The starting design is an 87-residue minibinder modelled against a bacterial aminoalkylphosphonate N-acetyltransferase. All the structures and binding outcomes described here come from computation, and none has been measured.

Target sequence: MQTAPLDFRLATRADEAALIALMRDFYAEDKIEFDDARVRRGADALLADPRNGEVLLWLDEAGQVVGYAVIVMGFSLEQGGHFVLLDELYLGPNARGRGRGKQALAICEQRARGRGVSRLRLEVNRHNELARRLYLATGYIDDTRDLLTLPLDHPRSEGVL

Starting binder sequence: MSSEFYNEITDEELDAMLENPEFFKELAETNPAFKELLKEAIYYYEMWGDDFLDIIVDALVEKYNLDLSEEEKEEFKERFKEFYESQ

Predicted structure:
Amino acid sequence: MQTAPLDFRLATRADEAALIALMRDFYAEDKIEFDDARVRRGADALLADPRNGEVLLWLDEAGQVVGYAVIVMGFSLEQGGHFVLLDELYLGPNARGRGRGKQALAICEQRARGRGVSRLRLEVNRHNELARRLYLATGYIDDTRDLLTLPLDHPRSEGVL
Amino acid sequence: MSSEFYNEITDEELDAMLENPEFFKELAETNPAFKELLKEAIYYYEMWGDDFLDIIVDALVEKYNLDLSEEEKEEFKERFKEFYESQ
């Protein structure tokens, strides 16, 4: 059976409400806490400045937005300077099937190459065993590092130090 | 020592999975680790199609320390596809 290729368009500021709704769906499905204020701050910043990256909106055959991906620019001396991070990749339940996940990942790779970087990175949750295997099978390399976060948007509790 | 292997798959369970696609659901009812892996397998098979089948098999072989022949791997993939299509 032949299926239409997955299509996309880049999000603009006009798409913010739709993007936030999709992110809420994704975070709920993946059991990630959805902090509306933090997510809106990030989305505003990303959509305002294409130097930070881009949001791809996946389109069905009727042209309706059915998912999204976020790629962002990073910088690391170890990575040789600028690199691209595939920050989020989501297809809604009605858009899944027919190998569309594979197509979405290939499009994100194409977009990253178009930005002139030599490295595309991603993070995968530890409990997503098969996703990790998928990315390794695709050619991703496990850097064997943890990513640790210190919140900086509030003072530390008294007595911590 | 033996009761701490909740996540193991017995030879009888493996044989049942290779023979009967309905056994995937039955095993998930008594093996929580398999239940979670099966949920992930269904989700990514839907997303990626048949290209994902080798990844599912390899994950099971590694997770449960299975010794599957190449023929048994192909049988597993066929049973998984039949299971997926039956739900």

The binder meets the target mainly through its third and fourth helices. On helix 3, E46 and M47 lie against the target's R96, and M47 also reaches the target's L91 and makes backbone hydrogen bonds with its R100 and G101. Binder W48 rests among target G101, K102, L105 and L134, while binder E40 hydrogen bonds to the target backbone from E129 to A131. In the following loop, D51 pairs with target K102 and F52 covers target L130 and L134. Helix 4 lays I55 and A59 against target R133, and its E62 and K63 form salt bridges with target R133 and E129, respectively.

Each variant carries substitutions in the binder and is compared with the current lead, initially this design. Substitutions are kept only when the variant ranks higher.

N65→G gives a predicted loss. Neither side chain at this loop position holds a contact with the target, so the interface offers no explanation. Glycine may make the binder's own backbone too flexible.

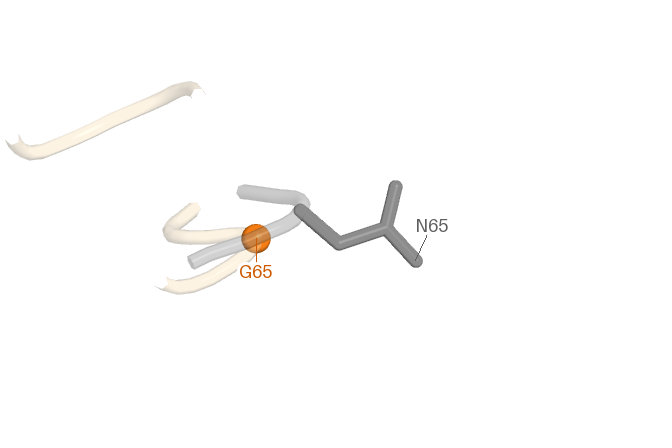
N65→G, with no target residue near enough to draw; close-ups show the old side chain in gray, the new in orange and target residues in blue. Dashes in these pictures mark polar contacts in a single prediction; the text counts only contacts that most of the models share.

Y43→R ranks lower. The tyrosine, on helix 3, only grazes target E29 and R96, whereas arginine forms a salt bridge with target D30. Meanwhile binder M47 loses its packing on target L91 and its backbone bonds to R100 and G101. The new charge pair seems to come at the cost of seating the helix well.

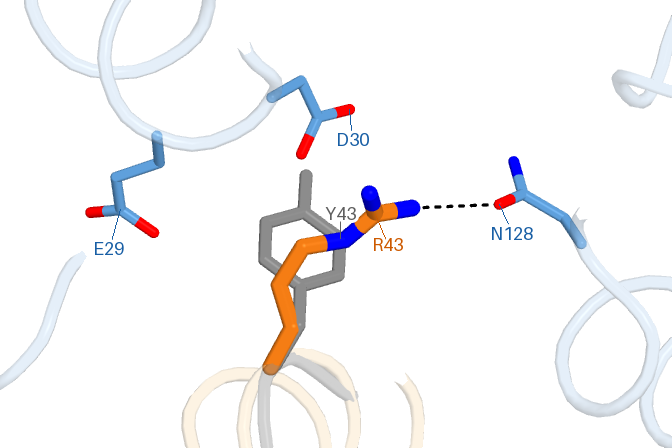
Y43→R near target E29, D30 and N128, with the old binder laid onto the new pose.

M47→I, F52→Y and E62→D together bring a predicted loss. Branched isoleucine keeps the backbone bonds but no longer reaches target L91. Tyrosine retains target L134 but not L130, and the shorter aspartate keeps the salt bridge to target R133 without packing against it. Each gives up some packing, though their shares of the loss cannot be separated.

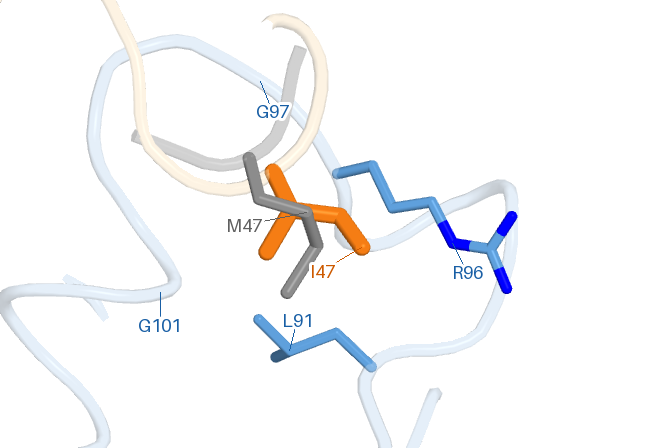
M47→I among target L91, R96, G97 and G101.

With Y43→F, the design ranks lower. Removing the hydroxyl lets the ring settle on target R96, but binder M47 again leaves target L91, and binder E40 and E62 lose packing too. Both replacements for Y43 disturb M47, which suggests that tyrosine helps position this helix.

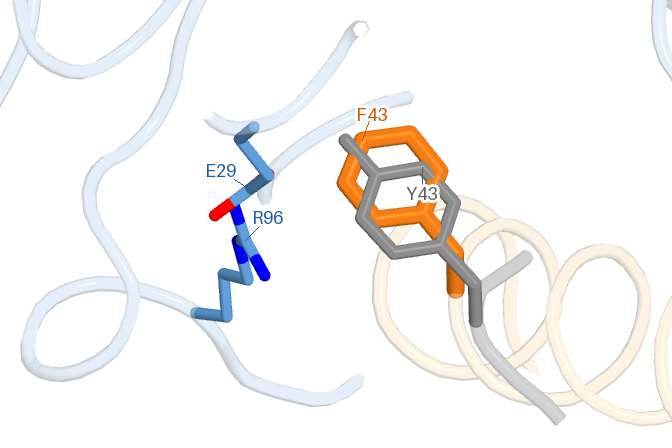
Y43→F beside target E29 and R96.

The combination Y44→T, E46→D and K63→N is a predicted loss. Threonine touches target L130 and L134 instead of A131, and aspartate stays on target R96. Asparagine reduces the salt bridge with target E129 to a hydrogen bond, and binder E62 now sits near that same acid. The resulting repulsion may contribute.

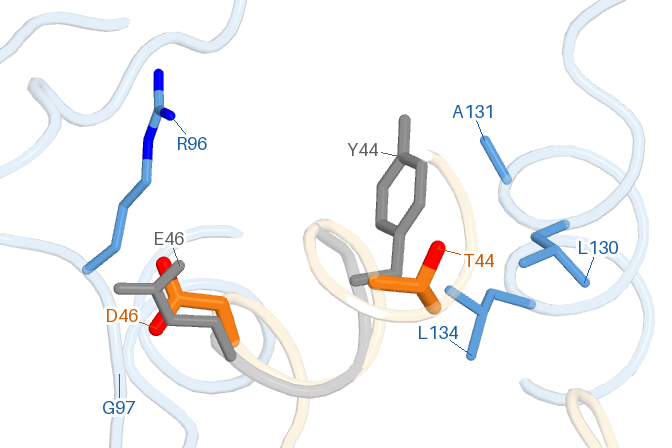
E46→D and Y44→T with target R96, G97, L130, A131 and L134.

E40→I also ranks lower. Isoleucine still packs on target L130, but a hydrocarbon side chain cannot replace glutamate's hydrogen bonds to the backbone of target E129, L130 and A131. Binder K63 loses its salt bridge as well. In this pose, a polar group appears to suit that exposed backbone better.

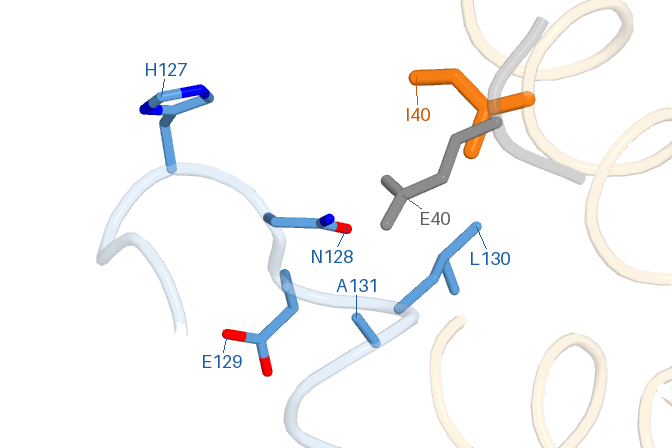
E40→I against the target stretch from H127 to A131.

Y44→L, E46→D and E62→K yield a predicted loss. Leucine moves from target A131 to L130, and aspartate gains backbone bonds with target G99 and R100. Lysine, however, puts a positive charge where glutamate paired with target R133, and that contact disappears. The charge reversal is a plausible cause, although binder L37 and E40 also shed contacts.

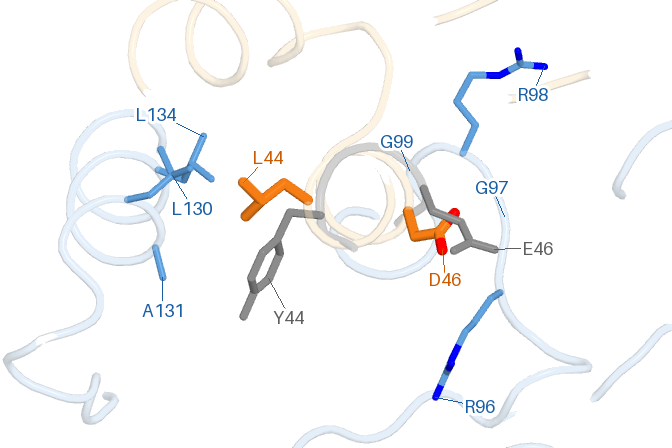
E46→D and Y44→L with target R96 to G99, L130, A131 and L134.

For E40→N, Y44→K and E62→M, the result is a large predicted loss. The model cannot place this binder with confidence, so its new contacts are unknown. The substitutions shorten a hydrogen-bonding side chain, put a charge near the target's nonpolar L130 and A131, and remove the acid that paired with its R133.

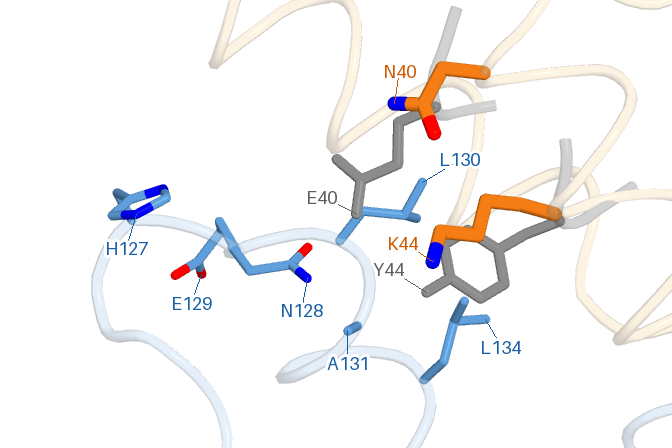
E40→N and Y44→K near target H127 to A131 and L134.

Y6→E, N20→D and F83→Y produce a predicted gain, and this variant becomes the current lead. None of these positions, two in loops and one on helix 5, holds a contact with the target before or after. Yet the interface shifts: binder Y44 hydrogen bonds to target N128 and packs on L130, binder E46 gains target G97, and binder L37 and E40 give up contacts. An indirect effect on fold or overall charge is possible, but no single substitution can be credited.

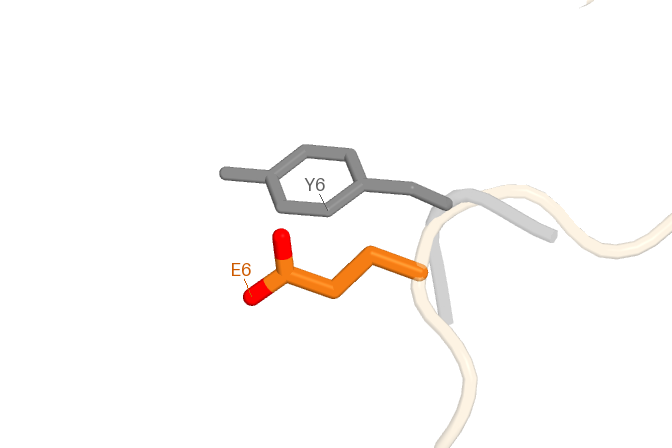
Y6→E, with the old binder laid onto the new pose and no target residue near enough to draw.

E46→R, I55→M and I56→F rank far lower, leaving no reliable pose. In the current lead, E46 lies on target R96 and G97 and bonds through its backbone to G97 and G99, while the helix 4 isoleucines cover target L130, R133 and L134. Arginine could repel target R96, and the other replacements could fit poorly.

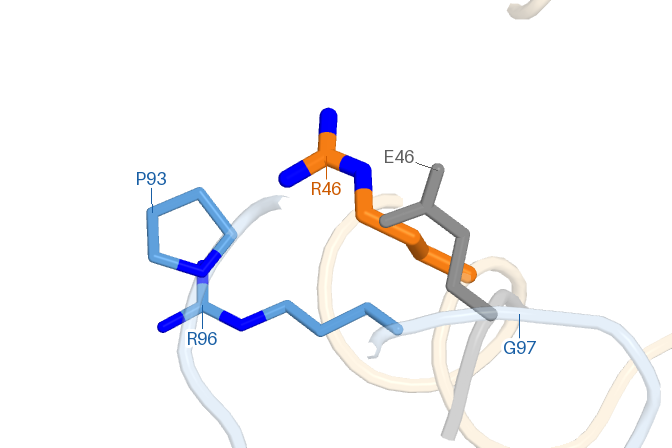
E46→R beside target P93, R96 and G97.

On its own, I56→F gives a predicted loss. The ring packs on target L130 as isoleucine did, but binder E46 loses its packing on target R96 and G97 and its bond to G99. Extra bulk here may shift the whole binder. The loss is smaller than the previous one, suggesting that E46→R or I55→M added to it there.

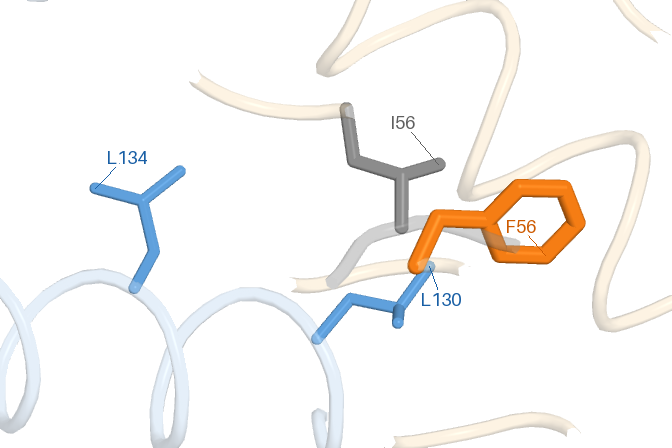
I56→F next to target L130 and L134.

M47→H, D58→E and E62→R cause a large predicted loss. Histidine preserves the backbone bonds to target G101 and K102 but misses L91. Position 58 only skims target R133 with either acid. Arginine at 62 abolishes the salt bridge to R133, and binder A59 leaves that residue too. Both ends of the interface thus lose contact.

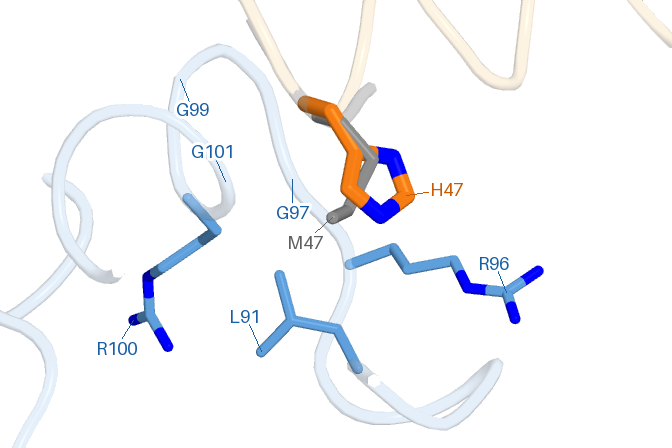
M47→H among target L91, R96, G97 and G99 to G101.

The variant with M47→D, G49→S and E62→W ranks far lower and has no dependable pose. Aspartate puts a charge where methionine packed on target L91, serine constrains a loop glycine near target G99, and tryptophan cannot form a salt bridge with target R133. Any of these could be responsible.

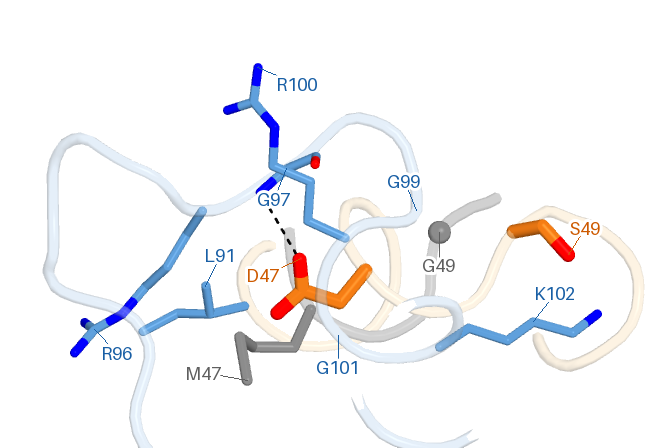
M47→D and G49→S near target L91, R96, G97 and G99 to K102.

E6→Y, D20→N and D58→E amount to a large predicted loss. The first two restore starting residues away from the interface, and position 58 still only brushes target R133. Elsewhere, binder Y44 leaves target L134, and binder E46 loses its packing on target G97 and its bond to G99. The acids at 6 and 20 may matter indirectly, but D58→E confounds that reading.

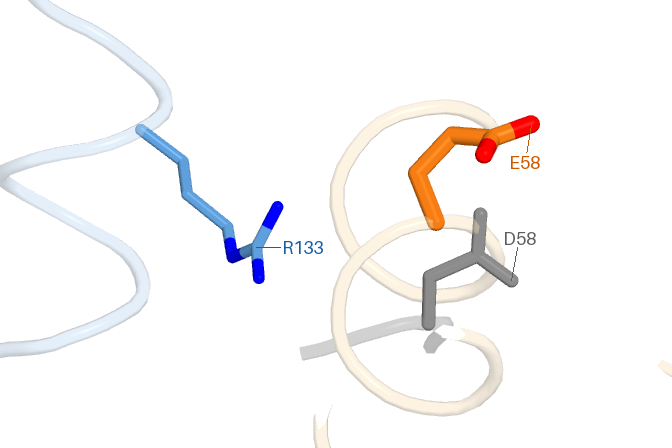
D58→E beside target R133.

F52→D ranks higher and is carried forward into the current lead. Phenylalanine packed on target K102, L134, A137 and T138. Aspartate keeps L134 and forms a salt bridge with K102, while binder W48 gains packing on K102 and binder I56 on L134. This loop position seems better served by a small acid that complements the lysine than by a ring, including the tyrosine tried earlier.

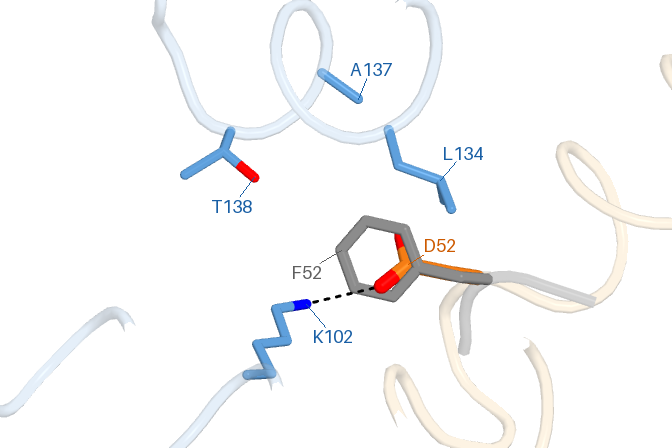
F52→D with target K102, L134, A137 and T138.

E46→L, M47→T and I55→M lead to a large predicted loss, and the model finds no convincing placement. Leucine removes the acid beside target R96, threonine is probably too short to reach target L91, and methionine alters the side chain covering target R133 and L134. Their effects cannot be told apart.

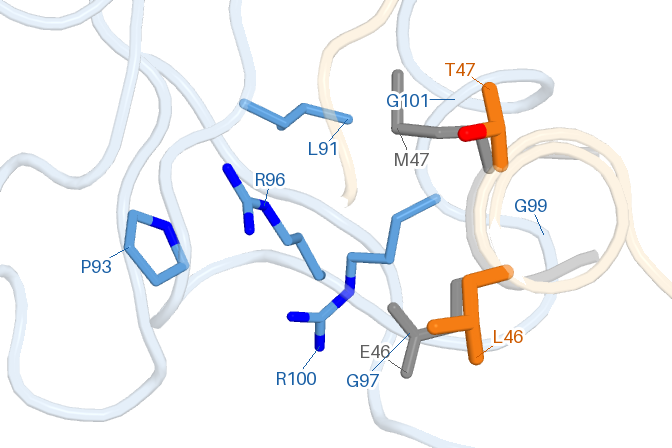
M47→T and E46→L near target L91, P93, R96, G97 and G99 to G101.

E46→S, G49→Y and A59→I rank far lower. Serine keeps target G97 and bonds through its backbone to R98 and G99, but loses R96. Tyrosine reaches target M1, and isoleucine covers target L130 and R133 as alanine did. Binder W48 loses its packing on target K102 and binder E62 its salt bridge, perhaps because the added bulk pushes the partners apart.

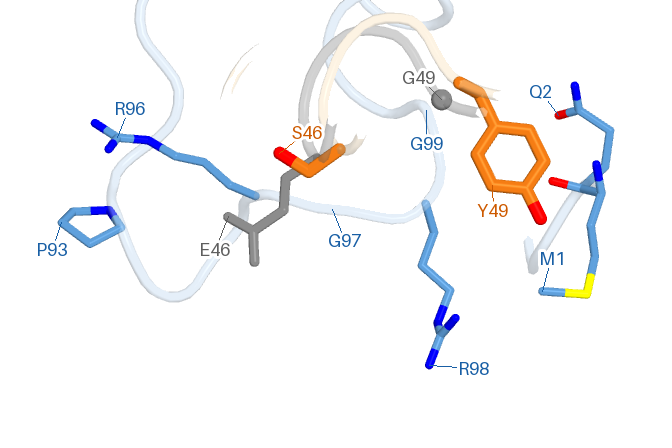
E46→S and G49→Y with target M1, Q2, P93 and R96 to G99.

G49→P alone gives a large predicted loss. Glycine only grazes target G99, whereas proline packs on target K102, so lost contacts do not explain the result. The turn after helix 3 probably needs a backbone shape that glycine allows, which would also fit the losses in variants carrying serine or tyrosine here.

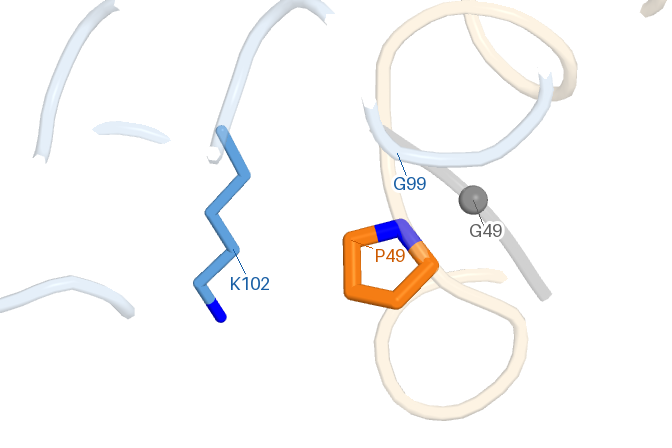
G49→P beside target G99 and K102.

The best design overall carries Y6→E, N20→D, F52→D and F83→Y. It ranks far higher than the start, and its interface is predicted with confidence.

Final binder sequence: MSSEFENEITDEELDAMLEDPEFFKELAETNPAFKELLKEAIYYYEMWGDDDLDIIVDALVEKYNLDLSEEEKEEFKERFKEYYESQ

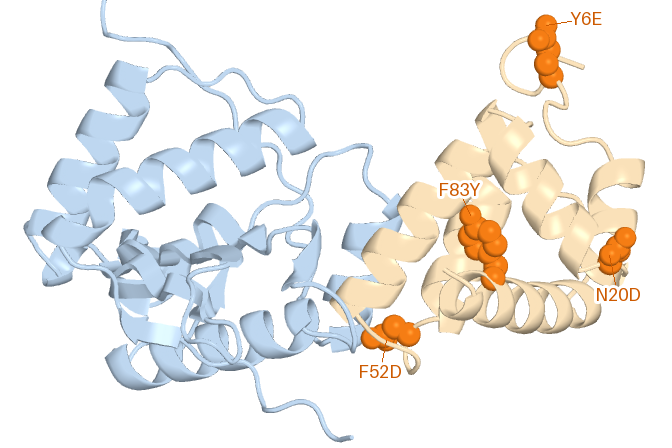
The whole final complex, with the target in pale blue, the binder in pale orange and side chains that differ from the start as orange spheres.

The predictions favor a binder that grips two neighboring parts of this target. The first runs from target R96 to K102. Here they favor tyrosine at binder 43 and glutamate at 46 against R96, a long, flexible methionine at 47 reaching L91, and backbone hydrogen bonds from 46 and 47. Glycine suits the turn at 49, and aspartate at 52 pairs with target K102.

The second is the nonpolar patch around target L130 and L134. Binder Y44 covers it while hydrogen bonding to target N128, and W48 bridges the two regions. Compact aliphatic side chains at 55, 56, 59 and 60 complete the packing, and glutamate at 62 pairs with target R133. Binder E40 appears useful in the starting pose but is not among the final contacts.

The clearest things to avoid, because they were tested alone, are proline at 49, phenylalanine at 56, arginine or phenylalanine at 43, glycine at 65 and, in the starting pose, isoleucine at 40. Combined substitutions also argue, less firmly, against replacing M47, placing positive charges opposite target R96 or R133, and removing the distant acids at binder 6 and 20.